# Designing an antibody Fv against a Sphingobacterium colicin D immunity protein domain-containing protein

Target (residues unprefixed): MTKGSTNTENTNFQKYLDLIRGFLSKEITSSVFETRFLQLRREDSQWMKSFSDHKGYRILDTLFLDVDEYVPDELYDLRDQFNINESELRKRLSAHLILLEQILL

Starting Fv (heavy chain H:, light chain L:, each numbered sequentially): VH: EVQLVESGGGLVQPGRSLRLSCAASGFTFSNYGMHWVRQVPGKGLEWVSGISGDGSTTGYVKSVKGRFTISRDNAKNSLYLQMNSLRAEDTALYYCVKTRLRKTPYDPLISWGQGTLVTVSS VL: DIQMTQSPSTLSASVGDRVTITCRASQSIGRDLAWYQQKPGKAPKFLIYKGSRLHRGTPSRFSGSGDGTEFSLTISSLQPDDFATYYCLEYDNWPFTFGQGTKVEIK

Folding the sequences together gives this model.
């Protein structure tokens, strides 16, 4: 048992980062990313503990809200104040990945 | 600008039927889930029914299931609620409500009409 | 079906006060909670979704928090426009469930 550390939760943290990297490198599509990223969040039974203990989870929370608002281009509507298209999603993920990578160090 | 205009409310006797309509404009109607929410004057809010953008998924609160039918006509930008076997407890102001743009019907209730009053009384 | 318990039912406050309203779900709803403001004779106004994200146009004095079963709405410095009834809504799955409401009235 790992003493005095929440680093066992870092296994899930790394999985989130791997998905973001795969999407930004175009290894996976936006639809695959959305599905897997939201599913990983849904399956993360330690989310509340990690959220209070791990600075990266506050950044991840913001990104989950952004992915929740993402729509593909065929549904994108400038009149809808909730729309985040793929271009905007990539911009937000790129900016936050830098911060997430620093937290791993 | 999103506009939702309800109509078809009125005074009816128990056991009778009404059909509510909601005319929608200012957005691509078929892309959005739509809902009916009711409120007894001076009381709280109750979700009544929802329908997905393409009409393939519907749901109802237990007290109206089997009596009410939600439907939509995407060509006419219109939402409907057929209310059969009306009871006194169905008396309320009925709101037409739009969600945000999503693939699923489980989304917050965003834009609301002004409501149409249904009174069920003998 | 999910039970939503909102408290308090009525809250008396003065302009400038910090007020907090709570909602408890009978089972986990994740982050799928919204907050609404309603004034007499008007339709509800959408304020917050996903427990904490402000709808565009919601003043920054409003904040939401919570995940799972416990959620709160806080107004950091109550303004005259904020005297109204507030409702939470769980939207995790159909049927959606509103809390019974909290009337915030002038002290």
């Amino acid at each position: 048992m790992t003493k005095g550390s929440t680093n066992t939760e870092n296994t899930n943290f790394q999985k989130y980062l791997d998905l973001i990297r795969g999407f930004l490198s175009k290894e996976i599509t936006s639809s695959v990313f959305e599905t897997r990223f939201l599913q990983l969040r849904r399956e993360d039974s330690q989310w509340m503990k990690s959220f209070s203990d791990h600075k990266g989870y506050r950044i991840l929370d913001t990104l989950f809200l952004d992915v929740d608002e993402y729509v593909p281009d065929e549904l994108y509507d400038l009149r809808d104040q909730f729309n985040i298209n793929e271009s905007e999603l990539r911009k937000r993920l790129s900016a936050h990945l830098i911060l997430l990578e620093q937290i791993l160090l | 600008e999103v506009q939702l205009v309800e109509s078809g409310g009125g005074l009816v006797q128990p056991g009778r039927s009404l059909r509510l309509s909601c005319a929608a404009s200012g957005f691509t109607f078929s892309n959005y889930g739509m809902h009916w929410v009711r409120q007894v004057p001076g009381k709280g809010l109750e979700w009544v029914s929802g329908i997905s953008g393409d009409g393939s998924t519907t749901g109802y609160v237990k007290s109206v299931k089997g009596r009410f039918t939600i439907s939509r006509d995407n060509a006419k930008n219109s939402l409907y609620l057929q209310m059969n076997s009306l009871r006194a407890e169905d008396t309320a102001l009925y709101y037409c409500v739009k969600t945000r743009l999503r693939k699923t019907p489980y989304d917050p209730l965003i834009s609301w009409g002004q409501g149409t009053l249904v009174t069920v009384s003998s | 079906d999910i039970q939503m318990t909102q408290s308090p039912s009525t809250l008396s406050a003065s302009v400038g006060d910090r007020v907090t309203i709570t909602c408890r779900a009978s089972q986990s709803i994740g982050r799928d909670l919204a907050w609404y403001q309603q004034k007499p004779g008007k339709a509800p106004k959408f304020l917050i979704y996903k427990g904490s994200r402000l709808h565009r146009g919601t003043p920054s004095r409003f904040s939401g928090s919570g995940d799972g079963t416990e959620f709160s709405l806080t107004i950091s410095s109550l303004q005259p426009d904020d005297f109204a009834t507030y409702y939470c809504l769980e939207y995790d799955n159909w049927p959606f469930t509103f809390g019974q409401g909290t009337k915030v009235e002038i002290k």

All structures and outcomes here come from computational prediction, and none was measured.

## H:Arg102 to Lys and L:Gly30 to Tyr

In CDR-H3, H:Arg102 lay against Asp68, forming a salt bridge and a backbone hydrogen bond. In CDR-L1, L:Gly30 had no stable contact. The design ranked far better and became the incumbent. L:Tyr30 packed against Arg41, Arg42 and Phe64, while H:Lys102 held no lasting contact. An aromatic ring suits a surface of arginine stems and phenylalanine, a plausible source of the gain, although neither substitution was tried alone.

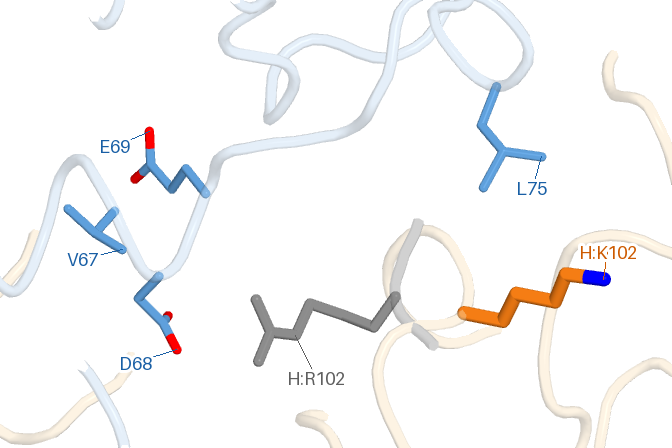
H:Arg102 (gray) to Lys (orange), with target residues Val67, Asp68, Glu69 and Leu75 in blue. Throughout, dashed lines are the polar contacts of just the one model drawn; the text goes by what most predictions agree on, which may be fewer bonds.

## H:Asn31 to Phe

H:Asn31, in CDR-H1, only grazed Leu75. The substitution was predicted to be tolerated, with no clear gain, and the incumbent stayed. Phenylalanine reached Leu75 and Asp77, but this extra packing apparently counted for little.

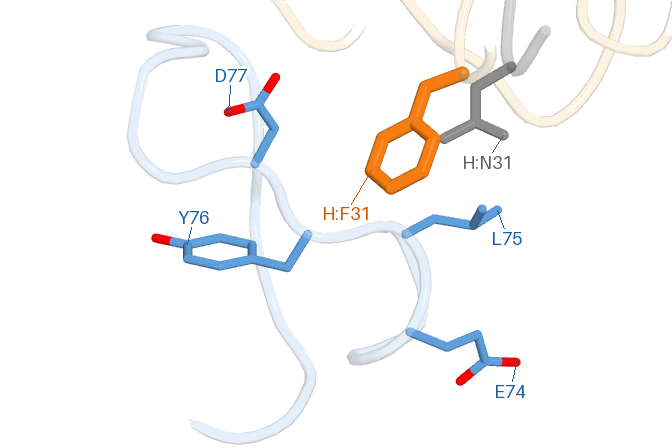
H:Asn31 to Phe beside Leu75, Tyr76 and Asp77.

## H:Ile110 to Gly and L:Asp92 to Arg

H:Ile110 of CDR-H3 rested on Phe82, and L:Asp92 of CDR-L3 paired with Arg42. The combination was computed to be unfavorable and was dropped. Glycine gave up the packing, and L:Arg92, despite hydrogen bonding to Arg42, brought positive charge close to both Arg41 and Arg42. The pose shifted, rearranging the contacts of H:Arg100. Lost packing and repulsion could each have contributed.

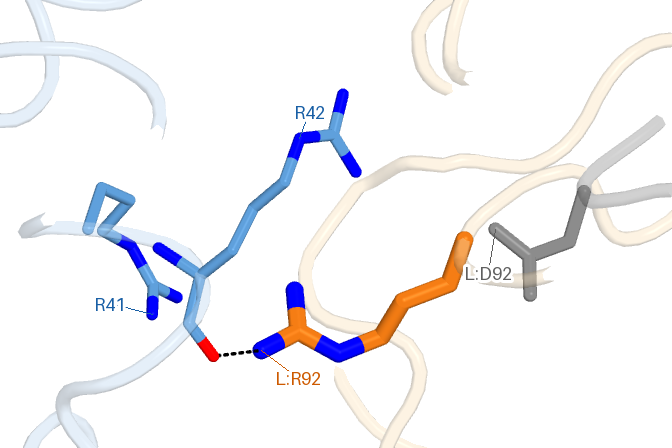
L:Asp92 to Arg near Arg41 and Arg42.

## H:Leu101 to Pro

H:Leu101, in CDR-H3, packed against Val71 and Leu75. With proline the design ranked better and took over as incumbent. H:Pro101 kept only Val71, while H:Asn31 settled onto Leu75. The contacts hardly explain the gain; proline may have stiffened the loop in a useful shape.

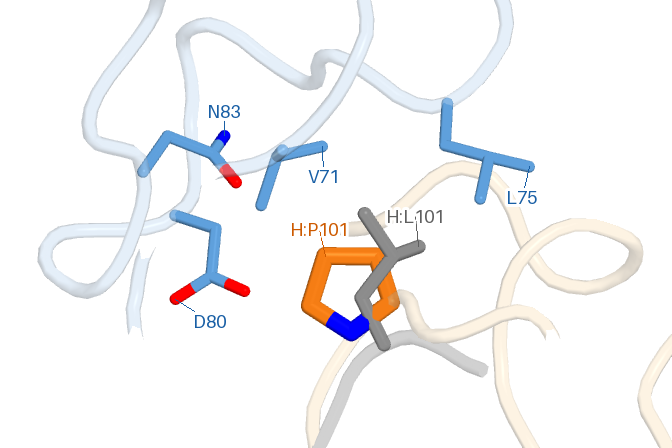
H:Leu101 to Pro with Val71, Leu75, Asp80 and Asn83.

## L:Tyr30 to Glu

L:Tyr30 covered Arg41, Arg42 and Phe64. Glutamate was expected to hurt, so tyrosine stayed. L:Glu30 formed a salt bridge to Arg42, but L:Asp32 and L:Asp92 both lost theirs. It seems to have competed for an arginine that already had partners, while sacrificing the ring's packing.

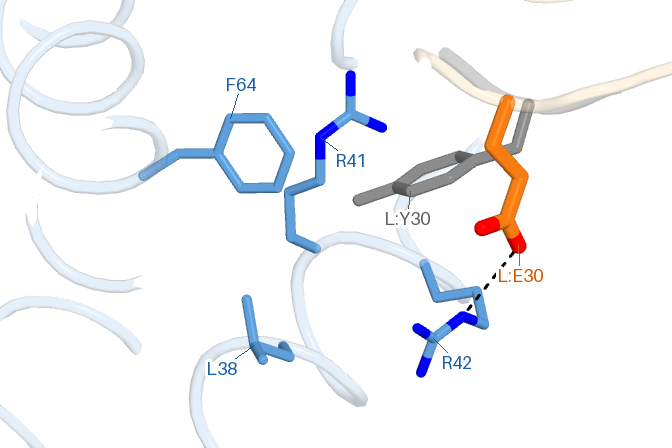
L:Tyr30 to Glu among Leu38, Arg41, Arg42 and Phe64.

## L:Arg31 to Tyr and L:Tyr49 to Lys

L:Arg31 of CDR-L1 paired with Asp61 and lay on Phe64, close to the like-charged Arg41. The framework residue L:Tyr49 hydrogen bonded to Glu69 and packed against it and Phe82. The design ranked far worse and was discarded. L:Lys49 made salt bridges to Asp68 and Glu69. L:Tyr31 packed on Arg41 and Phe64, but L:Tyr30 lost those same contacts. Competition between the rings and loss of the Asp61 salt bridge are possible causes, though lysine may share the blame.

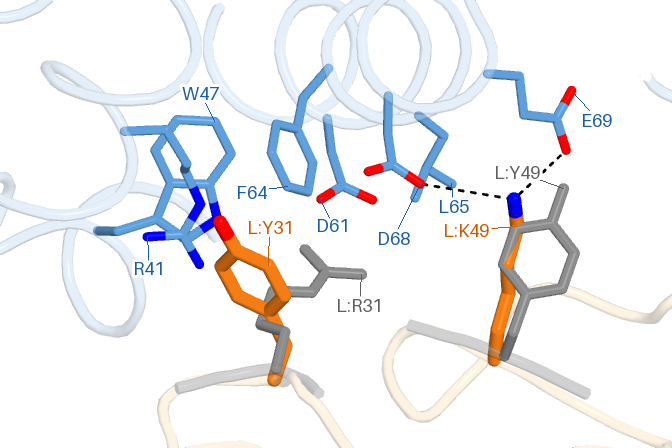
L:Arg31 to Tyr and L:Tyr49 to Lys, with Arg41, Asp61, Phe64, Asp68 and Glu69.

## H:Arg100 to Lys

H:Arg100, in CDR-H3, formed a salt bridge with Asp68 and leaned on Phe82. This conservative substitution was computed to be unfavorable and was not kept. Lysine preserved both contacts and added a hydrogen bond to the Asp68 backbone, although L:Lys50 slipped off Phe64. The contacts give no clear explanation; arginine's longer reach and flat guanidinium group may matter beyond its charge.

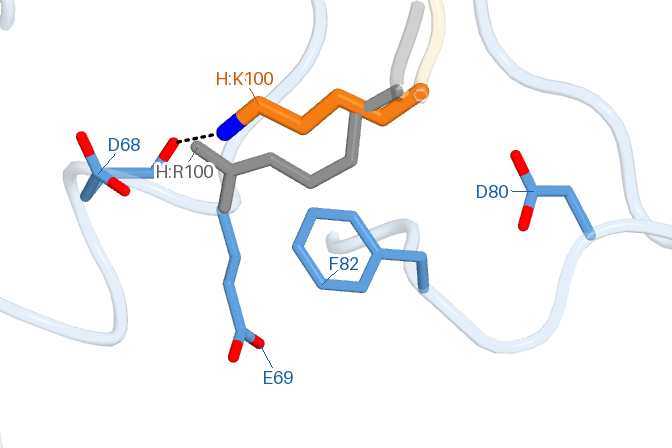
H:Arg100 to Lys beside Asp68, Glu69, Asp80 and Phe82.

## H:Tyr32 to Trp

H:Tyr32, in CDR-H1, hydrogen bonded to Asp77 and Asp80 and packed against the latter. Tryptophan ranked worse, leaving the incumbent in place. It retained the packing but neither hydrogen bond. H:Thr28 also lost its bonds to Asp77 and Arg79, while H:Gly26 gained one to Arg79. The bulkier ring, lacking a hydroxyl, probably disturbed this polar network.

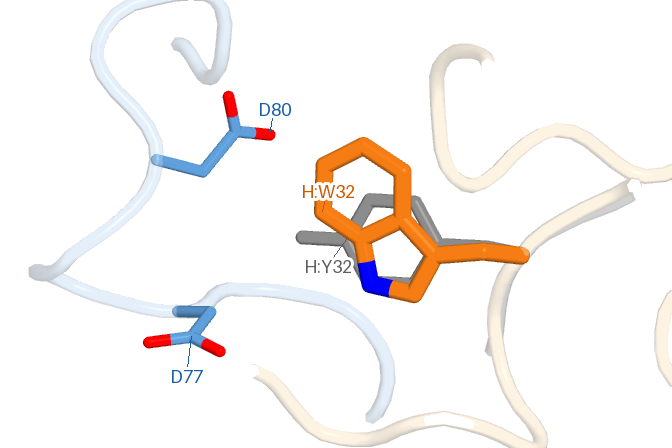
H:Tyr32 to Trp next to Asp77 and Asp80.

## L:Tyr30 to Trp

The tyrosine sat against Arg41, Arg42 and Phe64. Enlarging it was predicted to be severely damaging, and the design was set aside. L:Trp30 reached Arg41 and Phe64 but not Arg42, and both L:Arg31 and L:Lys50 came away from Phe64. The site appears to need a ring of a particular size and shape.

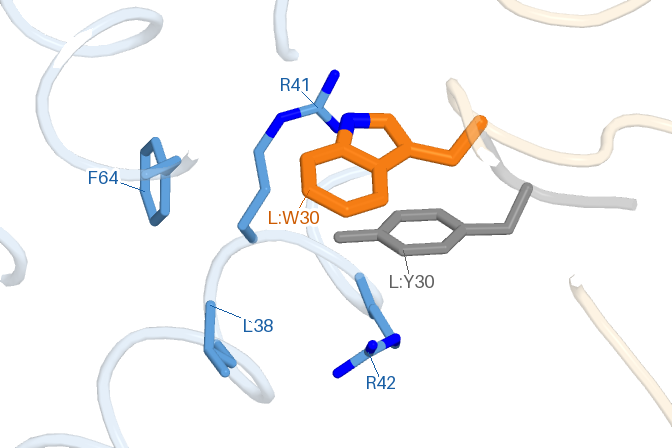
L:Tyr30 to Trp among Leu38, Arg41, Arg42 and Phe64.

## H:Arg100 to Gly and L:Asp32 to Ser

H:Arg100 engaged Asp68 and Phe82, while L:Asp32 of CDR-L1 paired with Arg42. Together the substitutions were computed to be strongly unfavorable, and neither was kept. Neither small residue held on to the target. Removing two salt bridges probably outweighed new contacts elsewhere, including one between H:Lys102 and Glu34, but the cost cannot be apportioned.

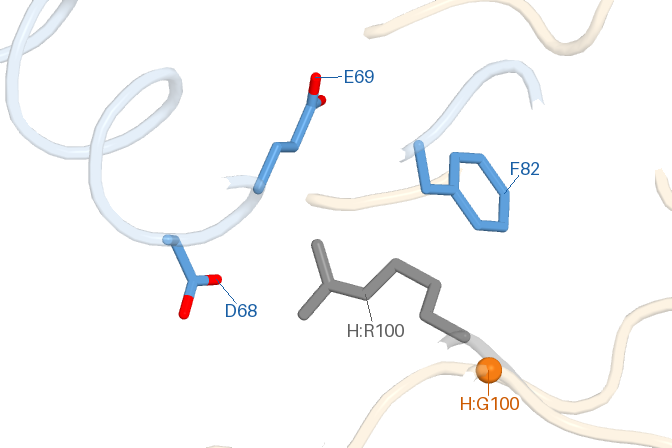
H:Arg100 to Gly with Asp68, Glu69 and Phe82.

## H:Asn31 to Phe and L:Tyr49 to Val

By now H:Asn31 packed on Leu75 and hydrogen bonded to its backbone. L:Tyr49 still touched Glu69 and Phe82. The pair was predicted to be advantageous, giving a new incumbent. H:Phe31 spread across Leu75, Tyr76 and Asp77, whereas L:Val49 made no persistent contact. Phenylalanine alone had been neutral before H:Pro101 arrived, so the gain could reflect the altered background, the valine or the combination.

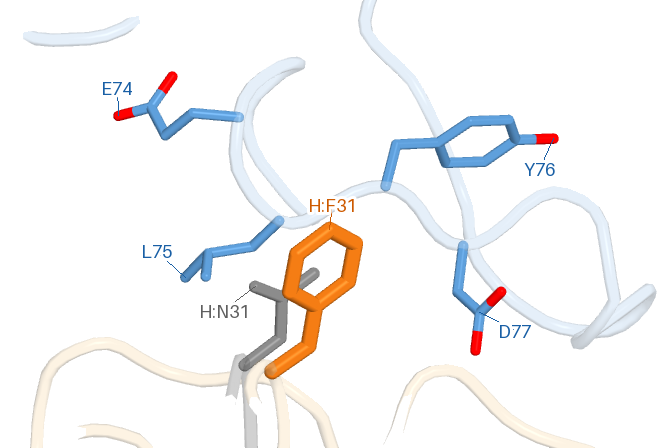
H:Asn31 to Phe alongside Glu74, Leu75, Tyr76 and Asp77.

## H:Arg100 to Tyr

In this incumbent, H:Arg100 made just its salt bridge to Asp68. The design ranked worse, so arginine remained. Tyrosine merely brushed Glu69, and H:Lys102 lost a hydrogen bond it had acquired to the Tyr70 backbone. H:Lys98 gained a salt bridge to Asp80, apparently without compensating. A neutral ring seems poorly suited to this acidic spot.

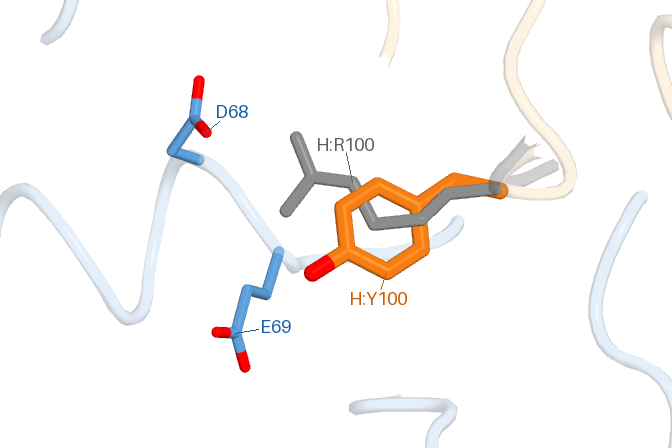
H:Arg100 to Tyr near Asp68 and Glu69.

## H:Pro101 to Ile and L:Tyr30 to Glu

H:Pro101 rested on Val71, and L:Tyr30 on Arg41, Arg42 and Phe64. These substitutions were expected to hurt badly and were not carried forward. Isoleucine kept Val71, but glutamate found no stable partner and L:Asp32 lost Arg42. H:Phe31 also left Tyr76, and H:Lys102 left Tyr70. Glutamate had already been unfavorable alone; losing proline's rigidity may have added to the cost.

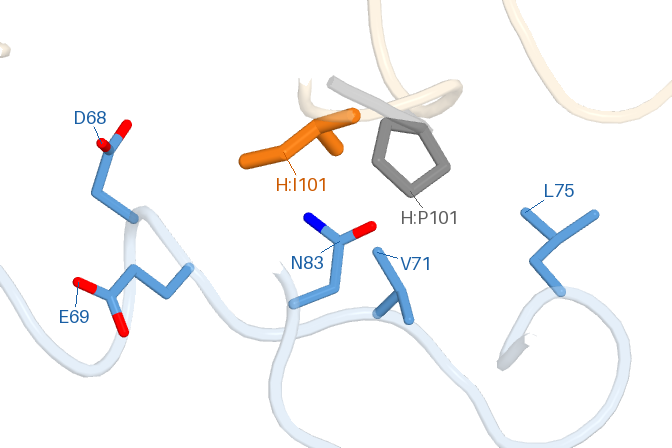
H:Pro101 to Ile with Asp68, Glu69, Val71, Leu75 and Asn83.

## H:Lys102 to Tyr and L:Tyr30 to Glu

H:Lys102 hydrogen bonded to the backbones of Asp68 and Tyr70, while L:Tyr30 occupied its patch by Phe64. The design was predicted to be damaging, and the incumbent stood. H:Tyr102 scarcely reached Leu75. L:Glu30 again took Arg42 at the expense of L:Asp32 and L:Asp92, which could account for the decline, leaving the effect of H:Tyr102 uncertain.

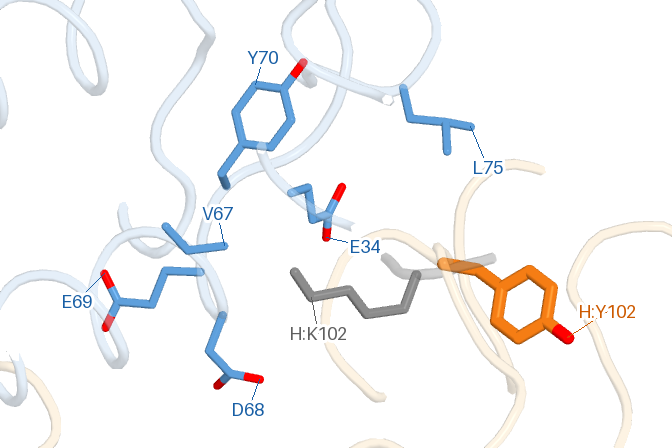
H:Lys102 to Tyr near Asp68, Tyr70 and Leu75.

## H:Arg100 to Tyr and H:Pro101 to Thr

These CDR-H3 neighbors contacted Asp68 and Val71, respectively. Replacing both ranked far worse, and the incumbent was retained. H:Tyr100 packed on Phe82 but offered no salt bridge, and H:Thr101 made only glancing contact with Val71. The drop exceeded that with H:Tyr100 alone, suggesting that proline contributed packing or loop shape that threonine could not.

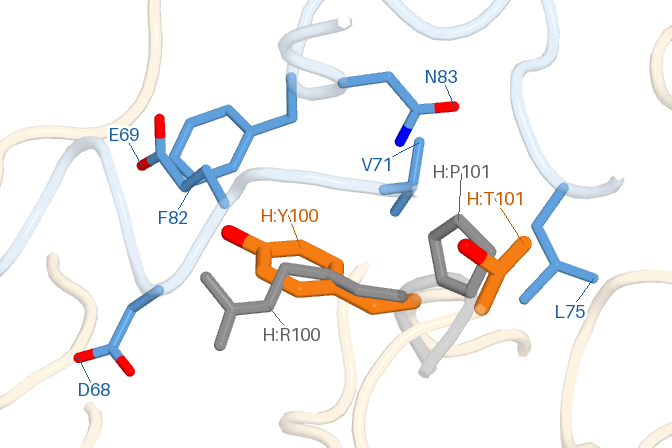
H:Arg100 to Tyr and H:Pro101 to Thr, with Asp68, Val71 and Phe82.

## The resulting design

The best design carried H:Phe31, H:Pro101, H:Lys102, L:Tyr30 and L:Val49. It ranked far better than the starting Fv, and its interface was predicted with confidence.

Final sequence: VH: EVQLVESGGGLVQPGRSLRLSCAASGFTFSFYGMHWVRQVPGKGLEWVSGISGDGSTTGYVKSVKGRFTISRDNAKNSLYLQMNSLRAEDTALYYCVKTRPKKTPYDPLISWGQGTLVTVSS VL: DIQMTQSPSTLSASVGDRVTITCRASQSIYRDLAWYQQKPGKAPKFLIVKGSRLHRGTPSRFSGSGDGTEFSLTISSLQPDDFATYYCLEYDNWPFTFGQGTKVEIK

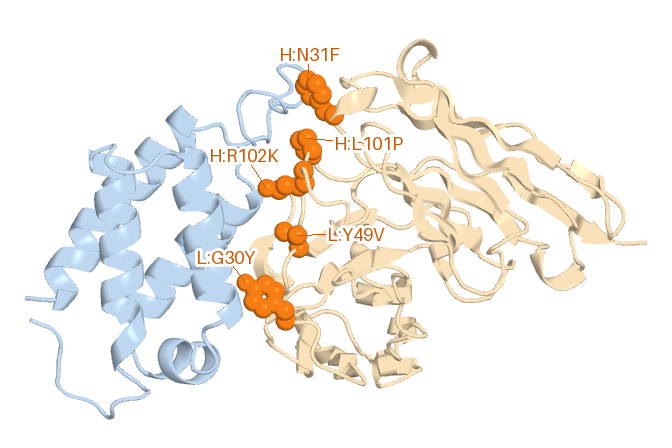
The final complex, with the target pale blue, the Fv pale orange and side chains that differ from the start as orange spheres.

## What the predictions favor against this target

At the helical patch of Arg41, Arg42 and Phe64, the predictions favored tyrosine at L:30 over both glutamate and tryptophan. Acids served best around it, with L:Asp32 and L:Asp92 pairing with Arg42, and L:Asp67 with Arg41.

The acidic stretch from Asp61 to Glu69 was matched by basic side chains. H:Arg100, on Asp68, outperformed even lysine. L:Arg31 met Asp61, L:Lys50 met Asp68, and L:Arg53 met Asp66 and Glu69, though the last two binder positions were never varied. H:Lys102 bonded to the nearby backbone.

Along the target's following loop, the predictions favored proline at H:101 against Val71 and tyrosine at H:32 for hydrogen bonds to Asp77 and Asp80. H:Phe31 and L:Val49 helped as a pair, with no individual benefit established.

The predictions argued against enlarging either well-fitted tyrosine, crowding Arg42 with another acid, or replacing H:Arg100. Less certainly, since these changes came in pairs, they discouraged adding positive charge near Arg42 or removing the salt bridges to it and Asp61.